Shaping a nanobody against a BppU N-terminal domain-containing protein

The starting design is a nanobody that lays its CDR3 loop across the strands of its target, a BppU N-terminal domain-containing protein, while CDR1, CDR2 and the framework meet a neighbouring loop. Nothing here is measured: every structure and every effect is a prediction.

Target sequence: MANYEDIVIKQGTDVAIELELINADGSKKDLTNHSVSAMMKRRYQDSANDPMTQAFNSVVVTPPTDGIVTLSLTNTQTDALTTRGRYLYDVELSYTDSAGNSIISRVVEGQIEVSPSVTK

Starting nanobody, numbered sequentially rather than by an antibody scheme: EVQLVESGGGLVQPGGSLRLSCAASGGTSISNEMGWFRQAPGKEREFVAAIDWDDGDTAYADSVKGRFTISADNSKNTAYLQMNSLKPEDTAVYYCAKPRSLRNLDWGQGTLVTVSS

Folding the sequences together gives this model.
């Protein structure tokens, strides 16, 4: 089950969000050999090609044993979010197990409130 | 968690009309999208219509455009689906849904619509 987290971002700014992933026992999640992806959409039915749909630039922070990921959007990406309000998002981890199976795990999900630019 | 309760289903003749209601309650903000899905016997659940409470924008499946109208009463946390010119192919259990995240929705229990002579 993914952790539910709501996030606020400002239109037209560079955004960097740091997420610390914790196992059920309180230990840091080991992200060795994991990749991370995250996406946001305005509406559930929107396509990946919709202007309001953005993929985060996402990375596992070194060392991967600390369980930290960074999600970022450039000011150009956030400026493209011209519909204000709540967006839907989630964060997925992936890795290939020893049998060659692709394992995908949704670790964070929620909504993003995009606050409007006051200037311009 | 939000609770969703559908009402308004029933038996109707082809060409008839029904109005479905979906009342939302719980700790969820009303500024989000709400929509309708349906599942006919032996078929997968499919999208029908959605409305965005913030700007009133709507979306419809091609099969219902021109016949169904979605609307909302923000003061009552309620969405409505007006179904006109009903066809036997519209027979299904209709589910109200409210997106919680990119891939996860909260679902109602469903209300049965039967279109038959």

In CDR3, L102 sits among the target's M39, K41, L88, Y89 and D90, and R103 forms salt bridges with its D90 and E92. The nanobody's acidic D52, D54, D55 and D57 face the target's R42 and R43, while P99, L105 and framework F37 gather around the target's Y44. All mutations are in the nanobody, and each mutant is built on and compared with the reference, the best design so far.

What do S31I, R100E and S101G do together? They are predicted to be severely damaging. The mutant has no reliable placement, so its contacts are unknown. In the reference, CDR1's S31 makes no lasting contact, but R100 lies against the target's Y4 and S101 hydrogen-bonds to its E109. An acid near E109 and a floppier loop are both plausible causes.

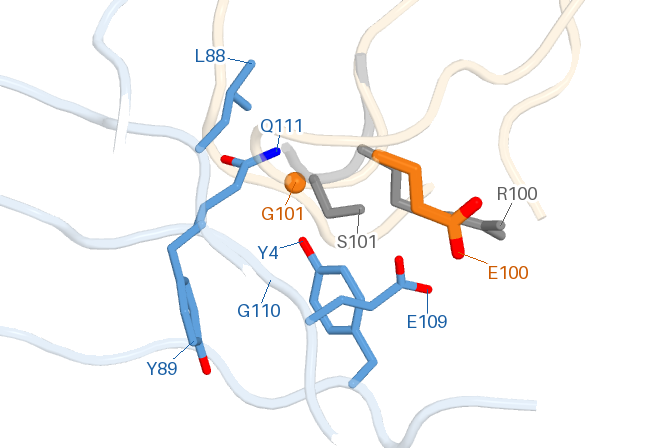
R100E and S101G laid onto the earlier design's pose near target Y4, E109 and Q111, with old side chains gray, new ones orange and target residues blue. Here and below, any dashes link polar atoms that lie close in one sampled model; the text follows the consensus of the predictions, so the two can differ.

How about R100F, L102G and R103L in CDR3? This set is predicted to be very damaging too, and its position on the target is uncertain. Glycine removes the side chain that sat among the target's M39, K41 and L88, and leucine cannot form salt bridges with its D90 and E92. Either loss could matter.

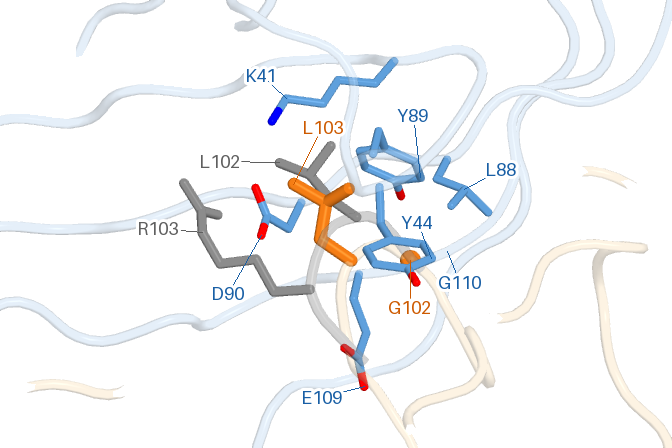
L102G and R103L with target K41, L88, Y89 and D90.

What happens with D52E, D55Q and L105F? The prediction is that they are damaging, again without a trustworthy pose. In CDR2, they lengthen one acid and neutralize another, both partners of the target's R43. They also put a ring where leucine met the target's Y44, and these effects cannot be separated.

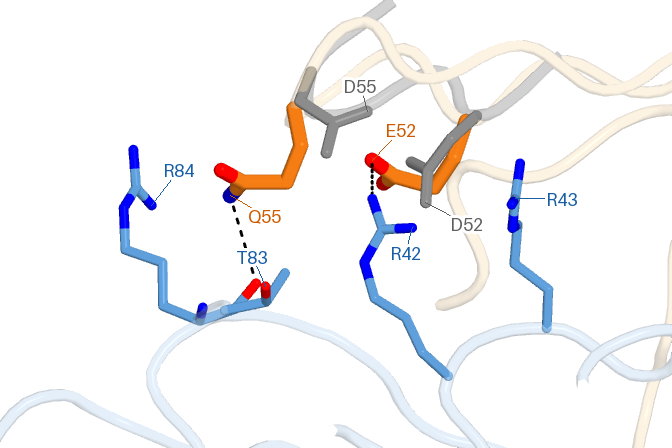
D52E and D55Q with target R42, R43 and R84.

And if L105F comes with R103D? The pair is predicted to be damaging, and the nanobody cannot be placed with confidence. Aspartate would bring a negative charge to the target's acidic D90 and E92, so repulsion is a reasonable guess, though the phenylalanine may contribute.

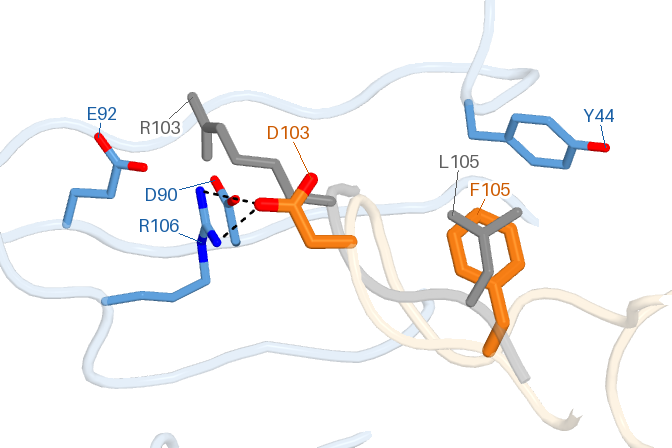
R103D and L105F with target Y44, D90, E92 and R106.

What comes of N32H and R100K? They are predicted to be tolerated, with no real change, and the reference stays. In CDR1, H32 rests against the target's R86, which asparagine only grazed. K100 keeps the backbone hydrogen bonds to the target's Y4 and Q111, but the nanobody's D52 loses its salt bridge to R43, so gains and losses may cancel.

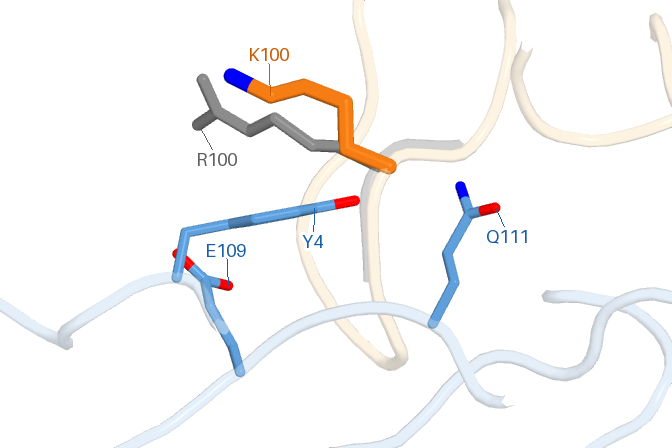
R100K with target Y4, E109 and Q111.

How do S29G, R100Y and L102I fare? Together they are predicted to be damaging. CDR1 position 29 stays at the fringe. Y100 lies against the target's Y4 and E109 but loses the backbone hydrogen bonds, and I102 reaches the target's M40 but no longer pairs its backbone with Y89. Extra side-chain contact may be poor compensation for those bonds.

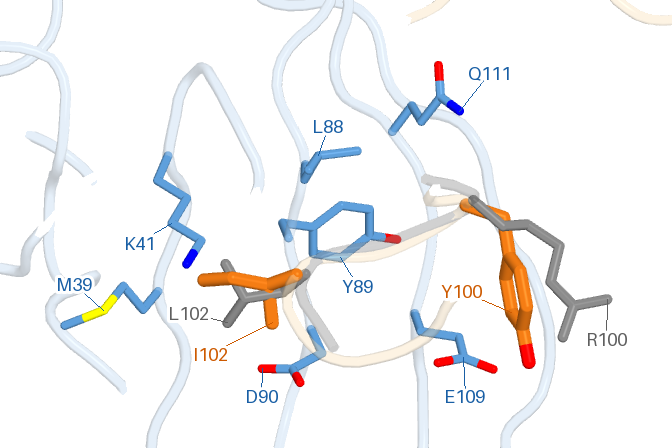
L102I and R100Y with target M39, L88, Y89 and E109.

What about D55E, S101A and L102Y? This mutant is predicted to be advantageous and becomes the reference. Y102 keeps leucine's contacts, including the backbone pairing with the target's Y89, and adds contact with M40 and a hydrogen bond to K41 involving the backbone. A101 still fits against the target's E109 and G110 without serine's hydrogen bond, and E55 keeps the salt bridge to R43. Tyrosine, a large ring with a polar tip, is the likeliest contributor, although it is not tested alone.

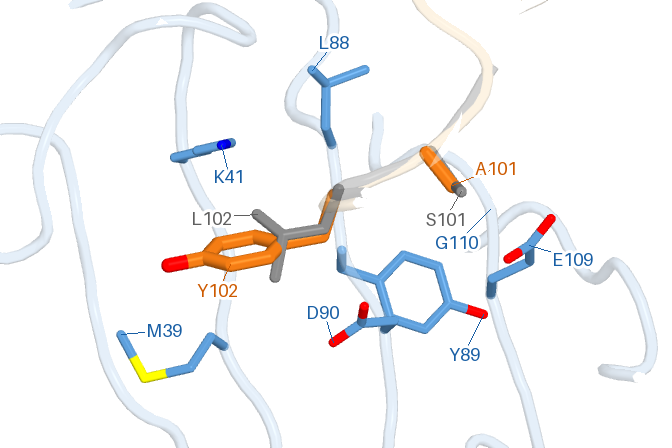
L102Y and S101A with target M39, K41, Y89, E109 and G110.

Where do S29Y, R103H and N104F lead? They are predicted to be damaging. Y29 only brushes the target. H103 exchanges arginine's salt bridges for hydrogen bonds to the target's D90 and R106. F104 still touches the target's E109 but cannot hydrogen-bond to it as asparagine did, which may leave that acid poorly satisfied.

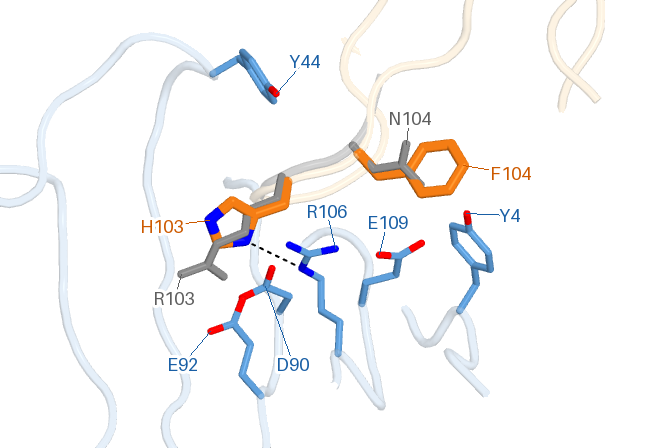
R103H and N104F with target D90, E92, R106 and E109.

What is the effect of D52E, D57L and R103L? The combination is predicted to be strongly damaging. E52 keeps a salt bridge to the target's R42 but not to R43, and L57 touches R43 without balancing its charge. L103 gives up the salt bridges to the target's D90 and E92. Losing charge pairs on both sides of the interface probably explains the drop.

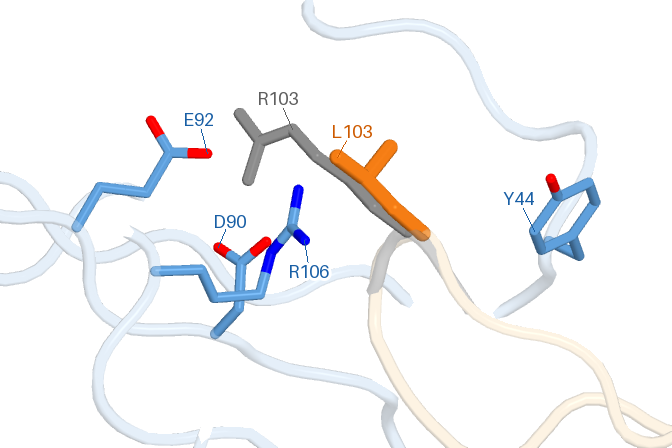
R103L with target Y44, D90, E92 and R106.

How does R100K do alongside N104W? Here the prediction is for a damaging change. In this reference, R100 has a salt bridge to the target's E109, which lysine does not keep, and W104 loses asparagine's hydrogen bond to the same acid. As with phenylalanine, a large ring at 104 seems a poor substitute for a small polar group.

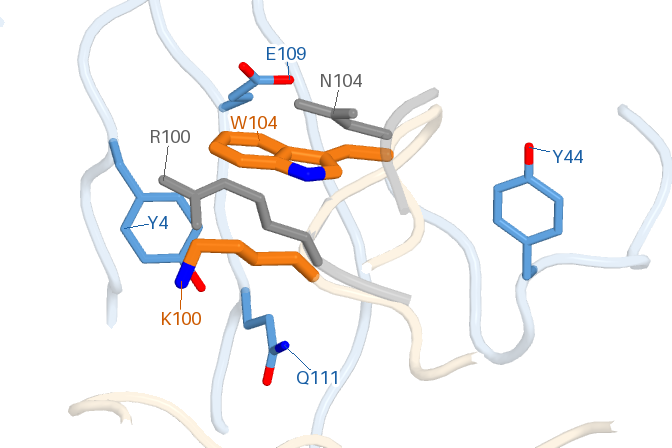
R100K and N104W with target Y4, E109 and Q111.

What if R103H is paired with L105I? The pair is predicted to be advantageous, and both mutations carry forward. H103 hydrogen-bonds to the target's D90 and R106, where arginine had put one positive charge beside another, and I105 keeps the contact with Y44. Elsewhere, the nanobody's E33 gains salt bridges to the target's R42 and R43, while D52 loses its bridge to R43. Histidine may suit this patch of mixed charge. It made the same bonds in the earlier, damaging mutant, which casts suspicion on S29Y or N104F there.

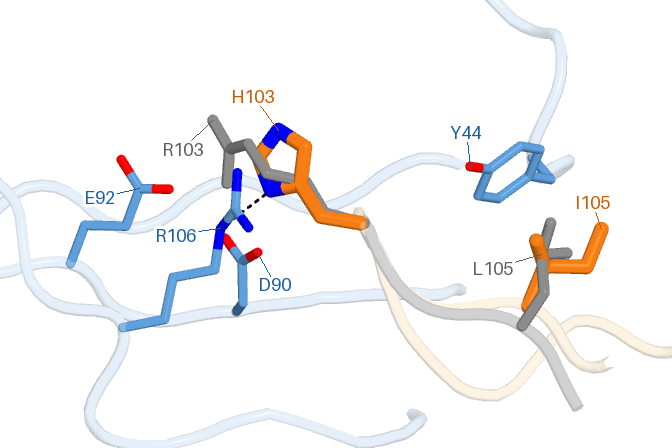
R103H and L105I with target Y44, D90, E92 and R106.

What follows from D52N, Y102L and I105L? A heavily damaging effect is predicted. Neutral N52 loses the salt bridge to the target's R42, and the nanobody's E33 loses its bridges too. L102 gives up M40 and the hydrogen bonds to K41 and Y89 on the target, while L105 still meets Y44. Both the charged patch and the CDR3 contacts thin out, so the blame may be shared.

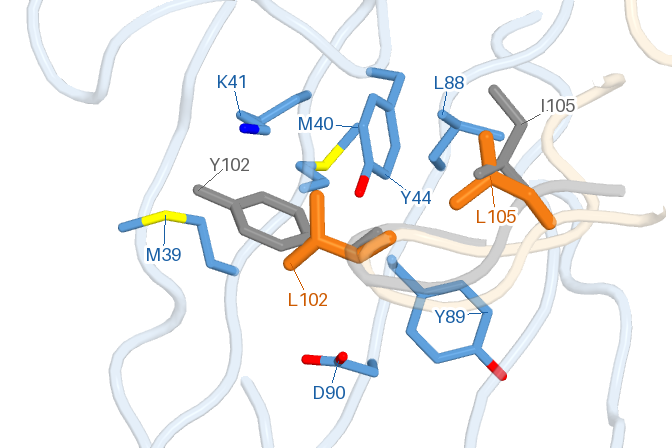
Y102L and I105L with target M40, K41, Y44 and Y89.

How do N32G and R100K combine? They are predicted to be advantageous, making this the new reference. The local contacts do not explain it: G32 loses a hydrogen bond to the target's Q111, and K100 keeps its backbone bonds but drops the salt bridge to E109. The nanobody's E55 does gain a salt bridge to the target's R84. Since R100K has also appeared in neutral and damaging mutants, its effect may depend on its company.

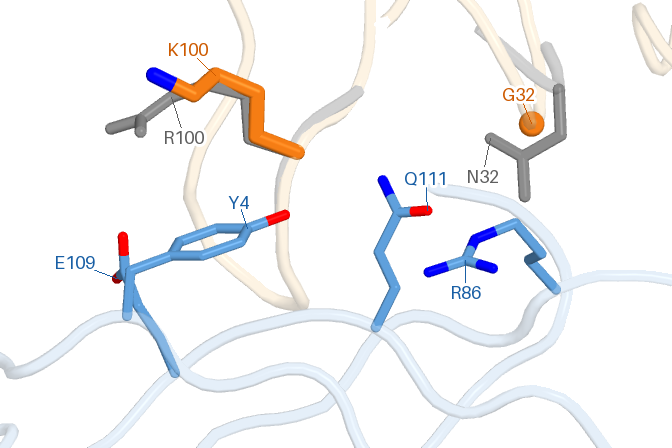
R100K and N32G with target Y4, R86, E109 and Q111.

Do I30S and D54K change anything? They are predicted to be tolerated, leaving the reference in place. Neither position holds a lasting contact before or after, which probably explains why even a charge reversal passes. The nanobody's E55 loses its bridge to the target's R84 at no evident cost.

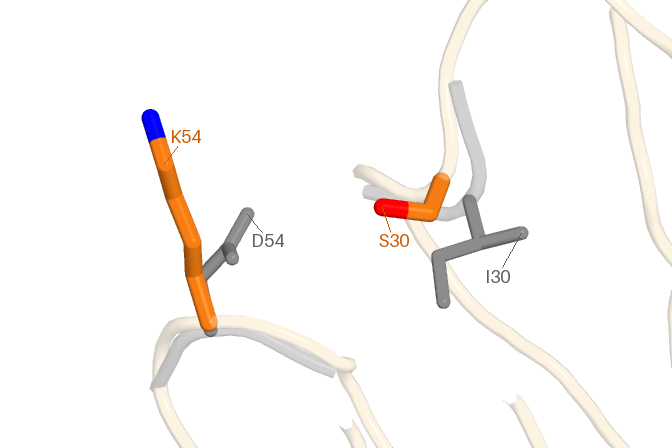
D54K and I30S, with no target residue close enough to be drawn.

What do G32E, A101L and Y102L bring? This set is predicted to be badly damaging, with no dependable pose. Leucine may be too large for alanine's place against the target's E109 and G110, and the tyrosine's contacts are at stake as well. The role of E32 is unclear.

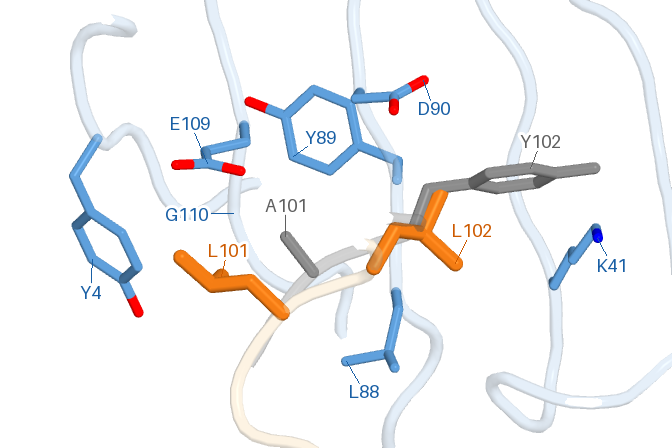
Y102L and A101L with target K41, Y89, E109 and G110.

What about S31D with I105T? The predicted effect is damaging. D31 gains a salt bridge to the target's R86, and T105 still touches Y44, but the nanobody's Y102 loses its hydrogen bond to K41. Smaller, more polar threonine may cover the Y44 ring less well than isoleucine, and a new charge pair does not guarantee a better design.

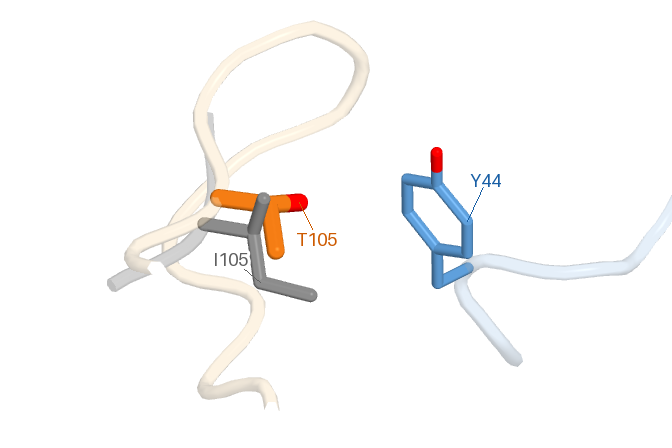
I105T with target Y44.

How does Y102L fare with A101G? These mutations are predicted to be highly damaging. G101 only skims the target, whereas alanine sat against E109 and G110. L102 again lacks the hydrogen bonds to the target's K41 and Y89, and the nanobody's K100 loses its bond to Q111. New polar contacts with the target's R86 apparently cannot make up for a looser CDR3.

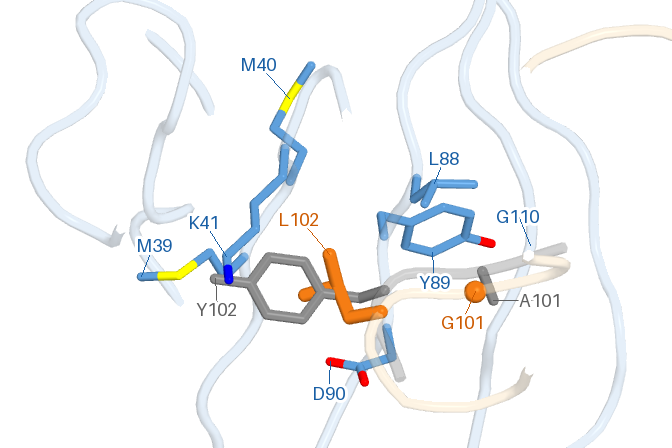
Y102L and A101G with target M40, K41, Y89 and G110.

What happens with E33L, A101V and Y102W? Their predicted effect is severely damaging, and the binding mode is unresolved. Leucine cannot keep E33's salt bridges to the target's R42 and R43, while valine and tryptophan add bulk where CDR3 already lies close to the strands. Any of these could be responsible.

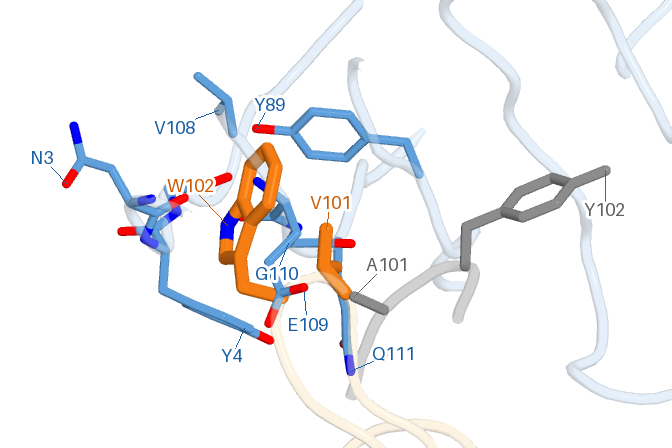
Y102W and A101V laid onto the earlier design's pose near target Y89, E109, G110 and Q111.

And D52S with Y102M? The two are predicted to be very damaging. S52 hardly reaches the target's R42, so that salt bridge goes. Flexible M102 retains much of tyrosine's footprint but loses L88 and the hydrogen bonds to K41 and Y89 on the target, suggesting that filling the space may not be enough.

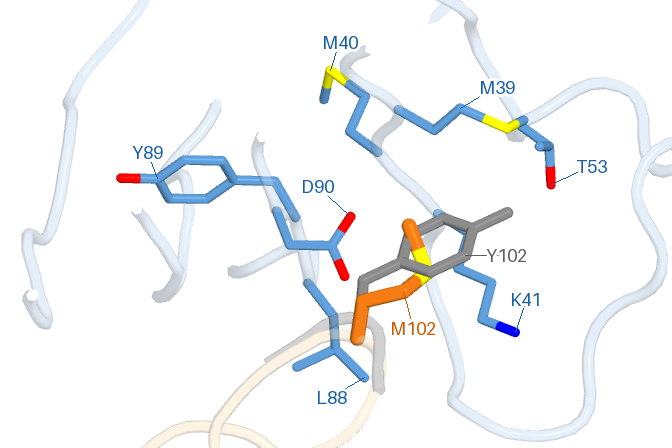
Y102M with target M39, M40, K41, L88 and Y89.

The best design overall carries N32G, D55E, R100K, S101A, L102Y, R103H and L105I. It is predicted to be far better than the start, with a confidently modelled interface.

Final sequence: EVQLVESGGGLVQPGGSLRLSCAASGGTSISGEMGWFRQAPGKEREFVAAIDWDEGDTAYADSVKGRFTISADNSKNTAYLQMNSLKPEDTAVYYCAKPKAYHNIDWGQGTLVTVSS

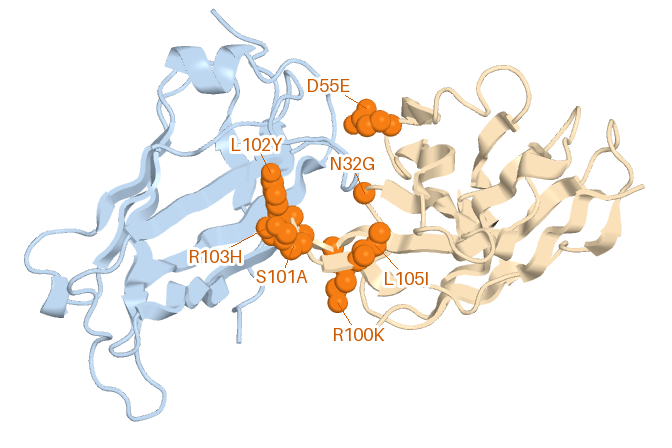
The whole final complex, with the target pale blue, the nanobody pale orange and side chains that differ from the start as orange spheres.

Because the mutations come in groups, the lessons are inferences. On the target's strands, the predictions favor tyrosine at nanobody position 102, spanning M39 to K41 and L88 to D90 with its backbone paired to Y89. Beside it, they favor a small alanine at 101 against the target's E109 and G110, histidine at 103 between its D90 and R106, and asparagine at 104 bonding to E109. Position 100 takes lysine or arginine, with its backbone bonded to the target's Y4 and Q111.

Along the target's loops, the predictions favor acids at nanobody positions 33, 52, 55 and 57, facing R42, R43 and R84, and a hydrophobic surround for Y44 made of F37, P99 and I105. They disfavor mutants that remove the acid at 52, replace the tyrosine at 102, put glycine or a bulky side chain at 101, place leucine or an acid at 103, or add a large ring at 104 or 105. Positions 30 and 54 appear to leave room for change.